# A nanobody against an ArnR1-like winged helix-turn-helix protein

This site asks a binder to cover a largely helical surface where leucine, isoleucine, methionine and phenylalanine lie among charged and polar side chains. Burying nonpolar groups is generally favorable, but taking water away from their polar neighbors carries a cost. The target was an ArnR1-like winged helix-turn-helix domain-containing protein, possibly a single domain of it, and the binder was a 117-residue nanobody.

Target sequence: MGYRSREEIFASILDVTGSGAGITRSKIMFGSYLTYAQVVEYSKILIQRGLLEYDPINRTYKTTPGGFTFIQLQNELSQMIKIQDPKTI

Starting nanobody: EVQLVESGGGLVQPGGSLRLSCAASGGTSRYFVMGWFRQAPGKEREFVAAIMSLLGSTAYADSVKGRFTISADNSKNTAYLQMNSLKPEDTAVYYCAKGRPSGGADWGQGTLVTVSS

Folding the sequences together gives this model.
């Protein structure tokens, strides 16, 4: 199954919005493989938590320093889930 | 360096509850990823649960979903595992792990949970 966790989706959005200038809602939709409704919902959460900023004049998004921290933590979570059973610790 | 102190293990009857704690010290990160793994005698260590303290995102092994809840307190650099509806199959040494930005994890010494009449 090709499911993405909520954390993977958030990290994908923040990667797209951190990749350059002029990141619009449409770029998030296509870059993260999300519907309009999903982008509206997830961007609100990310903005409310200080991980994403919105410029209402240009209608563009930008990843905050906190957003880049989230991307790093998501990588740590993904690696933790993959830890194989060592015979000793 | 980072040191992890686990607590809350013990003996409990089937159907009972326990709460494990894992406090991290020596780190500088405001936010963290922590989890629990467990290893029963003669078995491979298995993933139990993990939490990202930023946003509180969680992951659980299928065997514990609905029964165990992981949570975090950023101000104390601590993660908690609430274990409800415990079964004999949950008997194991539970190890706390804390993610490293560079990859891999720091590990606690383990705390024994025994579920038996």
């Amino acid at each position: 199954m090709g499911y993405r966790s909520r954390e993977e989706i958030f990290a994908s959005i923040l990667d797209v919005t951190g990749s350059g200038a002029g990141i619009t809602r449409s770029k998030i939709m296509f870059g993260s493989y999300l519907t309009y409704a999903q982008v509206v919902e997830y961007s609100k959460i990310l903005i409310q938590r200080g991980l994403l900023e919105y410029d209402p004049i240009n209608r563009t998004y930008k990843t905050t320093p906190g957003g880049f921290t989230f991307i790093q933590l998501q990588n740590e979570l993904s690696q933790m889930i993959k830890i194989q059973d060592p015979k000793t610790i | 360096e980072v040191q992890l102190v686990e607590s809350g293990g013990g003996l409990v009857q089937p159907g009972g509850s326990l709460r494990l704690s894992c406090a991290a010290s020596g780190g500088t990160s405001r936010y963290f990823v922590m989890g629990w793994f467990r290893q029963a005698p003669g078995k491979e260590r298995e993933f139990v649960a993990a939490i990202m303290s930023l946003l509180g995102s969680t992951a659980y092994a299928d065997s514990v979903k609905g029964r165990f809840t992981i949570s975090a307190d950023n101000s104390k650099n601590t993660a908690y595992l609430q274990m409800n509806s415990l079964k004999p199959e949950d008997t194991a040494v539970y190890y706390c792990a804390k993610g490293r930005p560079s990859g891999g994890a720091d590990w606690g010494q383990g705390t024994l949970v025994t579920v038996s009449s």

Residues are numbered sequentially along each chain, with no antibody numbering scheme. Nothing here was measured; structures and outcomes alike were computed. Each variant was made from the best design so far and compared with it.

## CDR2 and CDR1 along the target helix

S57Y was predicted to benefit binding relative to the starting design. In CDR2, Ser57 had rested against target Glu7, and tyrosine kept that contact while also reaching target Phe70. The added aromatic packing probably explained the gain, although binder Tyr31 loosened its contact with target Leu73. The mutation was carried forward.

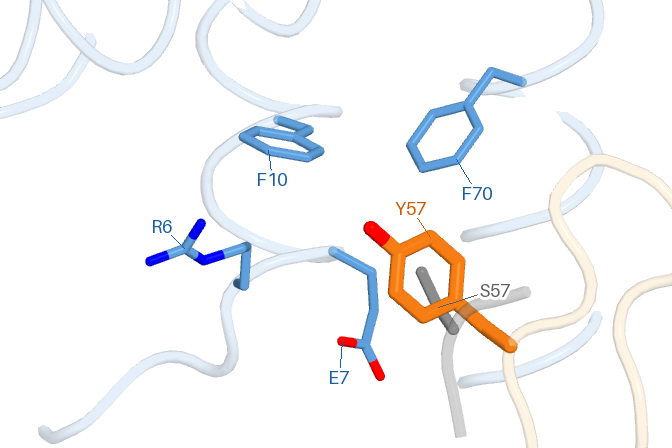
S57Y near target Arg6, Glu7, Phe10 and Phe70, with the old side chain in gray, the new one in orange and target residues in blue. Dashes in these pictures mark polar contacts in a single prediction; the discussion ignores those that don't recur across predictions.

The Y31F form was predicted to perform on a par with the best design so far. Tyr31 in CDR1 only grazed target Thr69 and Leu73, and phenylalanine grazed Leu73 alone. The hydroxyl apparently mattered little at this edge of the interface, and tyrosine stayed.

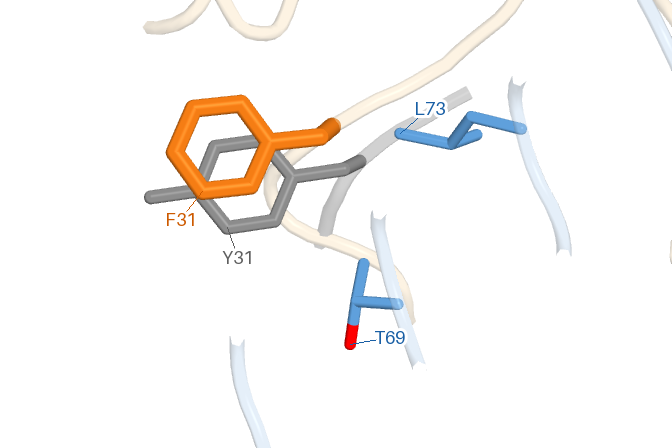
Y31F beside target Thr69 and Leu73.

For predicted binding, M52A was highly detrimental. Met52 in CDR2 had lain against target Phe70, Leu73, Gln74 and Leu77, whereas the alanine variant could not be placed reliably on the target. A lone methyl group was probably too short to fill this mostly nonpolar patch.

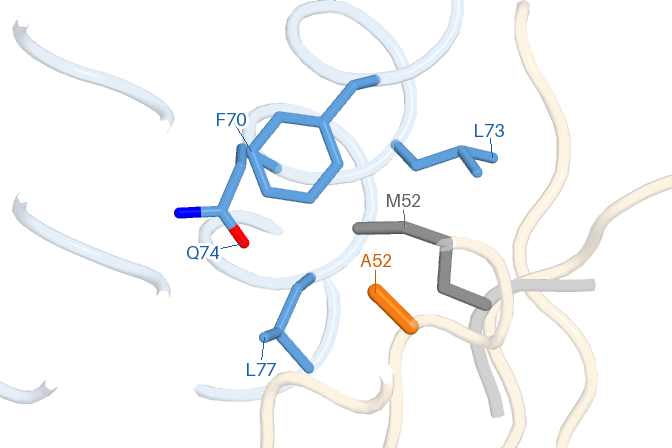
M52A with target Phe70, Leu73, Gln74 and Leu77.

V33D came next, and it gave a much looser predicted binder than the best design so far. Val33 in CDR1 had nestled among target Leu73, Glu76, Leu77 and Met80; with aspartate, no dependable binding arrangement emerged. A carboxylate here would probably lose its water to nonpolar neighbors and face a like charge on Glu76.

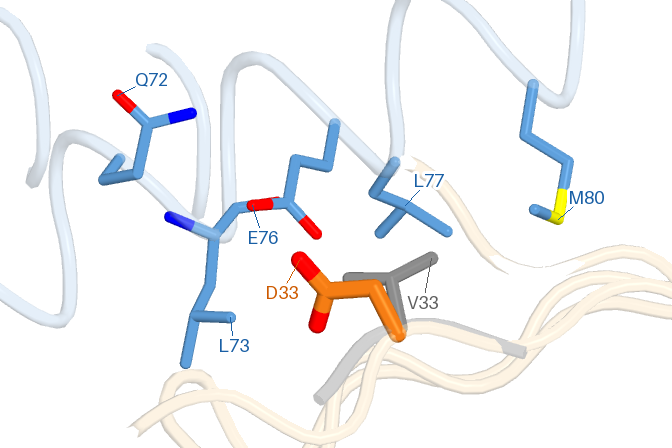
V33D laid onto the earlier design's pose, with target Gln72, Leu73, Glu76, Leu77 and Met80.

## CDR3 and the surface from target Gln72 to Ile83

With A105F, the best design so far was outperformed in predicted binding. Ala105 in CDR3 had scarcely reached target Ile83, while phenylalanine lay against target Gln79, Met80 and Ile83. The ring plausibly buried surface that alanine left open, outweighing the loss of packing between binder Pro101 and target Gln72. A105F was kept alongside S57Y.

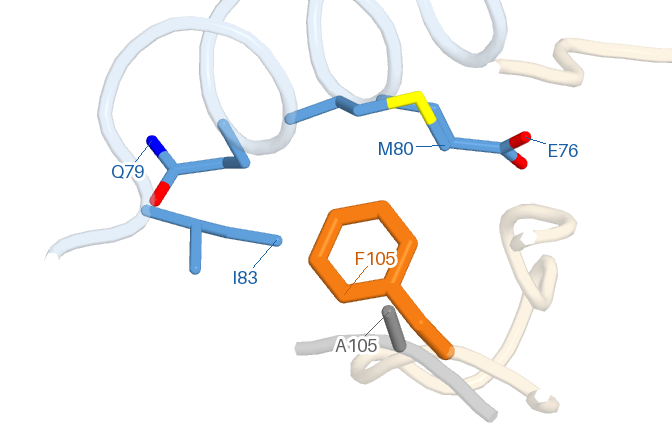
A105F with target Glu76, Gln79, Met80 and Ile83.

When F32I was introduced, predicted binding weakened sharply. Phe32 in CDR1 had made only glancing contact with target Leu73, yet the isoleucine variant had no reliable placement. Direct contacts did not explain this. The ring may have supported the loop that presented binder Val33.

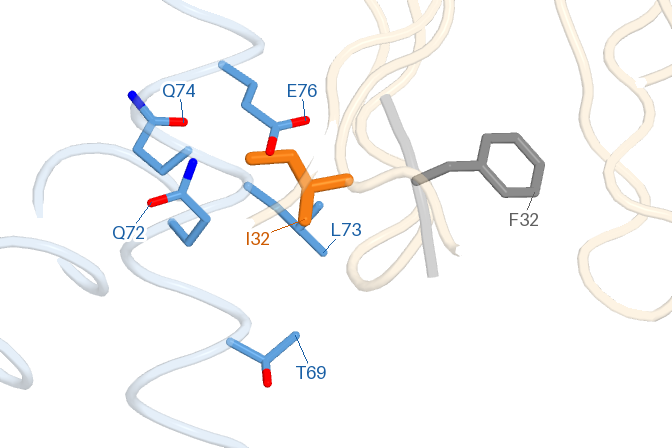
F32I laid onto the earlier design's pose, with target Thr69, Gln72, Leu73, Gln74 and Glu76.

M34A/G99S was expected to be detrimental to binding relative to the best design so far. Position 34 in CDR1 brushed target Met80 both before and after. In CDR3, Gly99 had skimmed target Glu76 and Met80, and serine packed against Glu76 and hydrogen-bonded to it. Binder Arg45 gained contact with target Pro86, but binder Pro101 lost its backbone hydrogen bond to target Gln72. Lost internal packing or an altered CDR3 shape could have outweighed the new contacts, and neither mutation could be singled out.

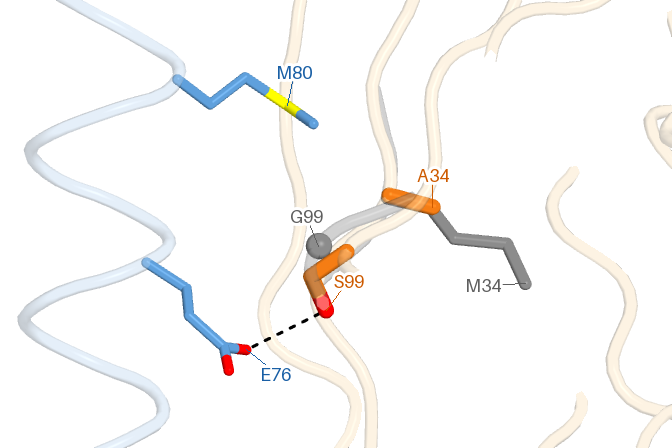
M34A/G99S near target Glu76 and Met80.

The F32I/A59P form performed far worse in the predictions than the best design so far. Binder Phe32 had grazed target Leu73, and Ala59 in CDR2 had rested on target Ile81; the variant found no convincing fit. Because F32I alone had already caused a large loss, this result said little about proline at position 59.

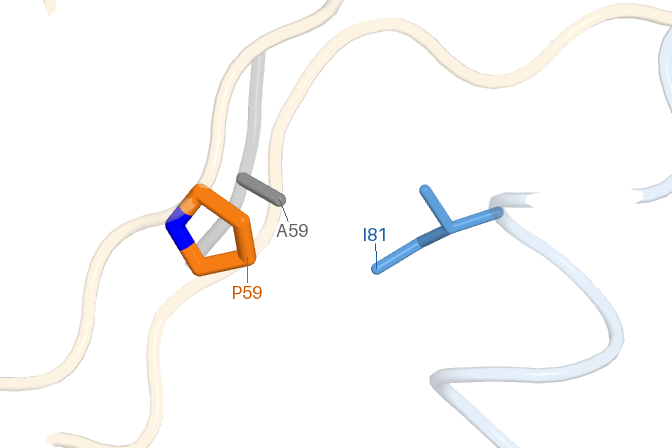
A59P beside target Ile81.

As far as predicted binding went, P101S was neutral. The backbone of Pro101 in CDR3 had hydrogen-bonded to target Gln72, whereas serine only brushed target Gln72 and Glu76. That bond therefore seemed dispensable, though with nothing gained, proline stayed.

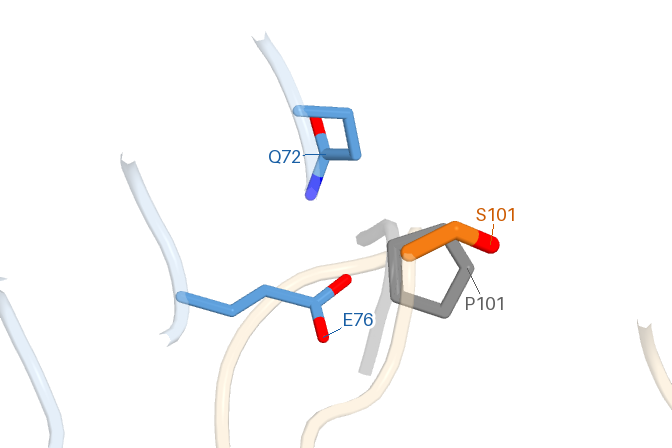
P101S with target Gln72 and Glu76.

## The patch around target Phe70 and its polar rim

M52L gave a binder predicted to be about as tight as the best design so far. Like methionine, leucine at this CDR2 position met target Phe70, Leu73, Gln74 and Leu77, and binder Leu55 picked up contact with target Phe10. Together with the alanine result, this suggested a need for nonpolar bulk and reach, with no special role for sulfur. Met52 was retained.

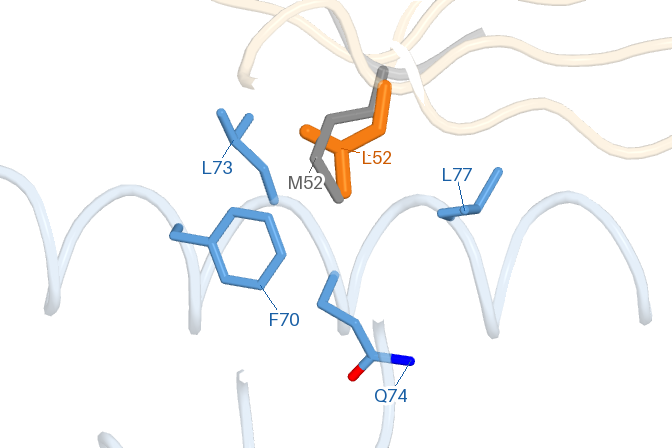
M52L with target Phe70, Leu73, Gln74 and Leu77.

Set against L55R/G99S, the best design so far remained by far the better predicted binder. Leu55 in CDR2 had leaned on target Arg49 and Phe70, and binder Gly99 had lightly touched target Glu76 and Met80. The variant could not be positioned with confidence. Arginine may have spoiled the nonpolar packing and repelled Arg49, but G99S had appeared in another losing variant and could have contributed.

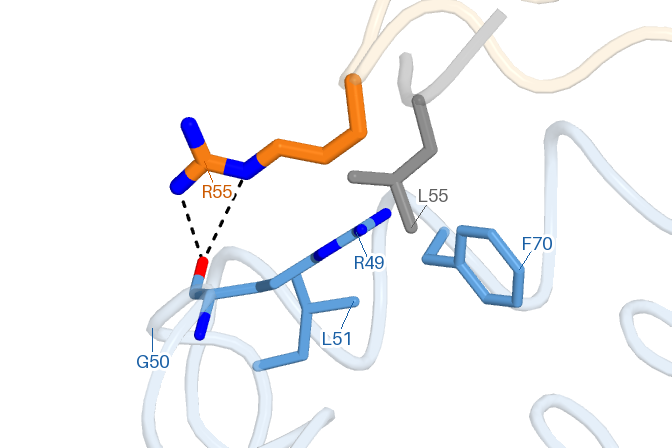
L55R with target Arg49, Gly50, Leu51 and Phe70.

Introducing P101R left predicted binding essentially unchanged. In place of proline's backbone hydrogen bond to target Gln72, arginine made only marginal contact with target Gln72 and Glu76. A positive charge near the glutamate produced no evident salt bridge from CDR3, and the mutation was not kept.

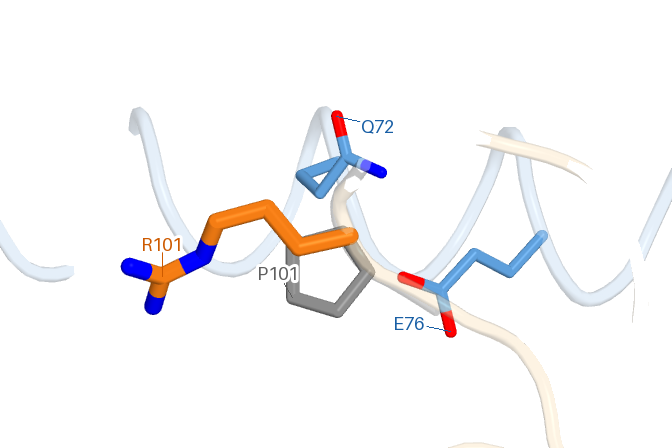
P101R with target Gln72 and Glu76.

## The surface around target Leu77 and Ile81

V33K/M52V was predicted to be strongly detrimental relative to the best design so far. Binder Val33 had contacted target Leu73, Glu76, Leu77 and Met80, while binder Met52 had covered target Phe70, Leu73, Gln74 and Leu77. With both replaced, no trustworthy complex emerged. Lysine probably brought charge into a nonpolar area, despite the nearby glutamate, and valine may have lacked the reach of methionine or leucine. The two effects could not be separated.

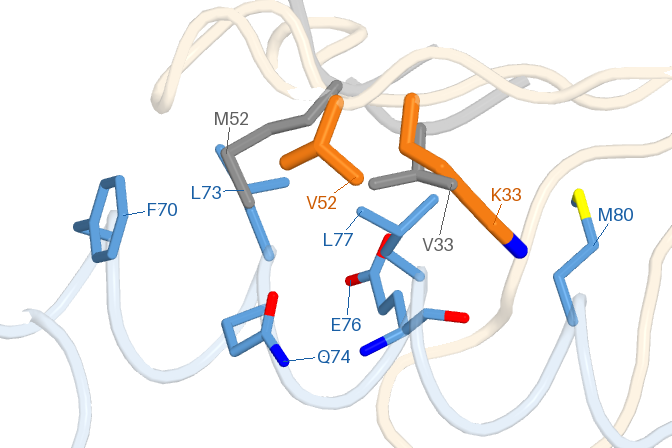
V33K/M52V laid onto the earlier design's pose, with target Phe70, Leu73, Gln74, Glu76, Leu77 and Met80.

The R30S/A59V form was predicted to perform better than the best design so far. Position 30 in CDR1 had no consistent target contact as either arginine or serine. In CDR2, valine kept alanine's contact with target Ile81 and extended to target Leu77, although binder Ala50 lost contact with target Met80. Fuller nonpolar packing at position 59 was a plausible cause, but neither mutation was tested alone. Both were carried forward.

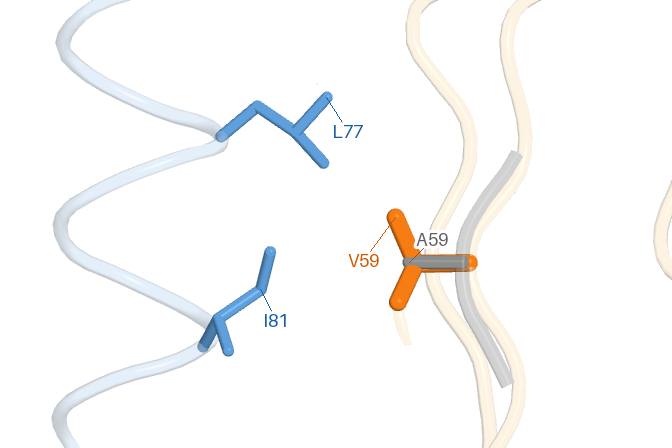
A59V with target Leu77 and Ile81.

## The interface flanks at binder positions 54 and 105

For predicted binding, L54R/F105G was highly detrimental. Leu54 in CDR2 had sat against target Phe70 and Leu73, but arginine held no stable contact. In CDR3, glycine gave up phenylalanine's packing against target Gln79, Met80 and Ile83 and merely skimmed Met80.

The nanobody also shifted on the target. Its Phe37 moved from target Ile83 to Ile81, its Val59 moved from target Ile81 to Glu7, and its Tyr57 replaced its Leu55 against target Arg49. Removing nonpolar support on both flanks may have let it slide.

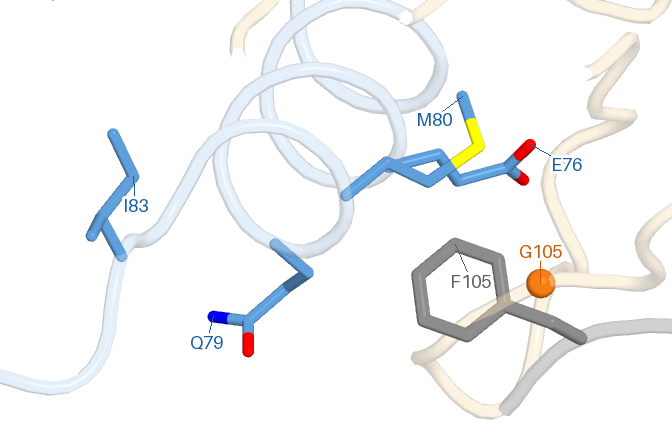
F105G with target Glu76, Gln79, Met80 and Ile83.

L54F/K98F yielded a much looser predicted binder than the best design so far. Phenylalanine at position 54 kept leucine's contacts with target Phe70 and Leu73 and added target Leu51, Gly66 and Thr69. Position 98 in CDR3 only grazed target Meth80's side of the site, at Met80, before and after. Meanwhile, binder Leu55 lost contact with target Arg49, and binder Pro101 lost its hydrogen bond to target Gln72. The ring at 54 may have crowded its neighbors, or the one at 98 may have disturbed CDR3. Broader contact did not ensure a better design.

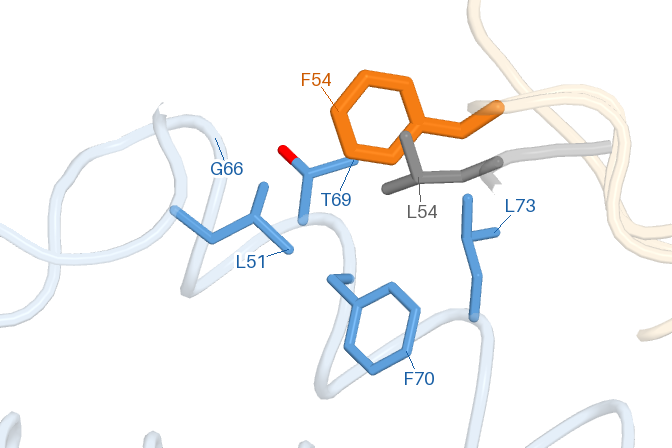
L54F with target Leu51, Gly66, Thr69, Phe70 and Leu73.

Compared with Y31L/F105V, the best design so far was expected to remain much the better binder. Leucine at CDR1 position 31 brushed target Thr69 and Leu73, where tyrosine had brushed Leu73. Valine at CDR3 position 105 retained contact with target Ile83 but lost Gln79 and Met80. That reduced coverage was the more visible explanation, although losing the ring at position 31 could also have mattered.

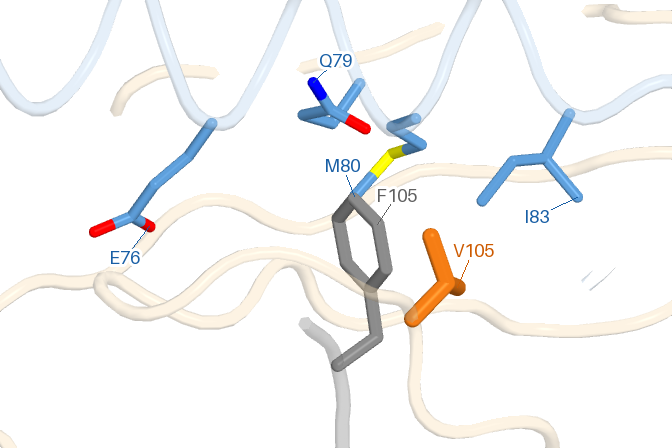
F105V with target Glu76, Gln79, Met80 and Ile83.

When P101S was introduced again, now alongside Ser30 and Val59, predicted binding was essentially unchanged. Serine once more traded the backbone hydrogen bond to target Gln72 for faint contact with target Gln72 and Glu76. This supported the view of position 101 as tolerant, and proline stayed.

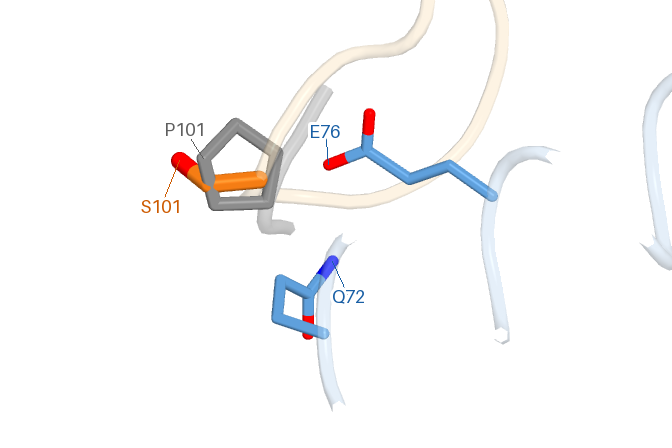
P101S near target Gln72 and Glu76.

F105W was predicted to be detrimental to binding relative to the best design so far. Tryptophan in CDR3 met the same target residues as phenylalanine, Gln79, Met80 and Ile83, so the contacts did not explain the loss. The larger indole may have fitted this surface less comfortably.

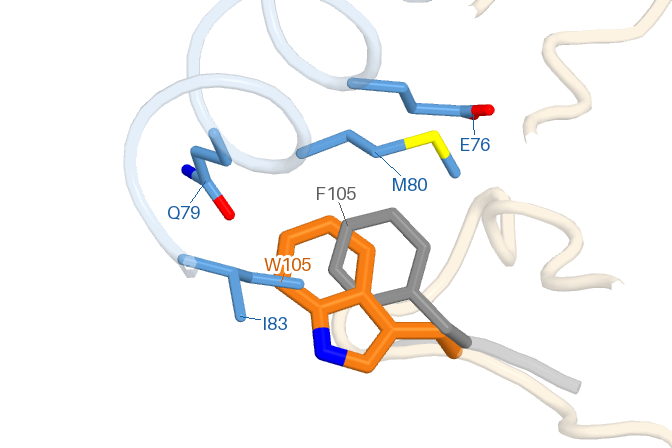
F105W with target Glu76, Gln79, Met80 and Ile83.

## The interface as a whole

The best design overall carried R30S/S57Y/A59V/A105F. It was predicted to bind far better than the starting nanobody, with moderate confidence in the modelled interface.

Final nanobody: EVQLVESGGGLVQPGGSLRLSCAASGGTSSYFVMGWFRQAPGKEREFVAAIMSLLGYTVYADSVKGRFTISADNSKNTAYLQMNSLKPEDTAVYYCAKGRPSGGFDWGQGTLVTVSS

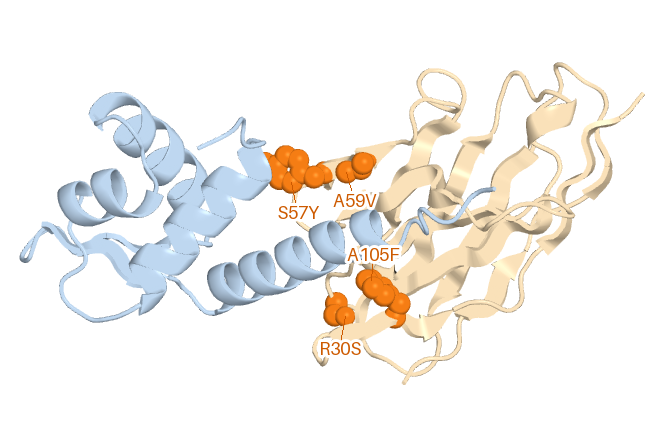
The final complex, with the target in pale blue, the binder in pale orange and side chains that differ from the start as orange spheres.

The predictions favored well-fitted nonpolar side chains along target Phe70, Leu73, Leu77, Met80, Ile81 and Ile83. At the center, that meant valine at binder position 33 and methionine or leucine at 52. Around target Phe70, they favored binder Leu54 and Leu55, with tyrosine at 57. Toward the other end, phenylalanine at binder position 105 did better than alanine or tryptophan, and Val59 was favored as part of a pair with Ser30. Binder framework residues Phe37 and Trp107 also covered target Ile83 but were never varied.

The predictions argued against aspartate at binder position 33, alanine at 52 and isoleucine at 32, even though Phe32 hardly met the target. Positive charge at 33, 54 or 55, glycine or valine at 105, serine at 99 and added rings at 54 and 98 also fared poorly, though only in paired mutations. Phenylalanine at 31 and serine or arginine at 101 made little difference. Overall, the predictions favored keeping the binder's central contacts uncharged and extending its packing with side chains sized to the available space.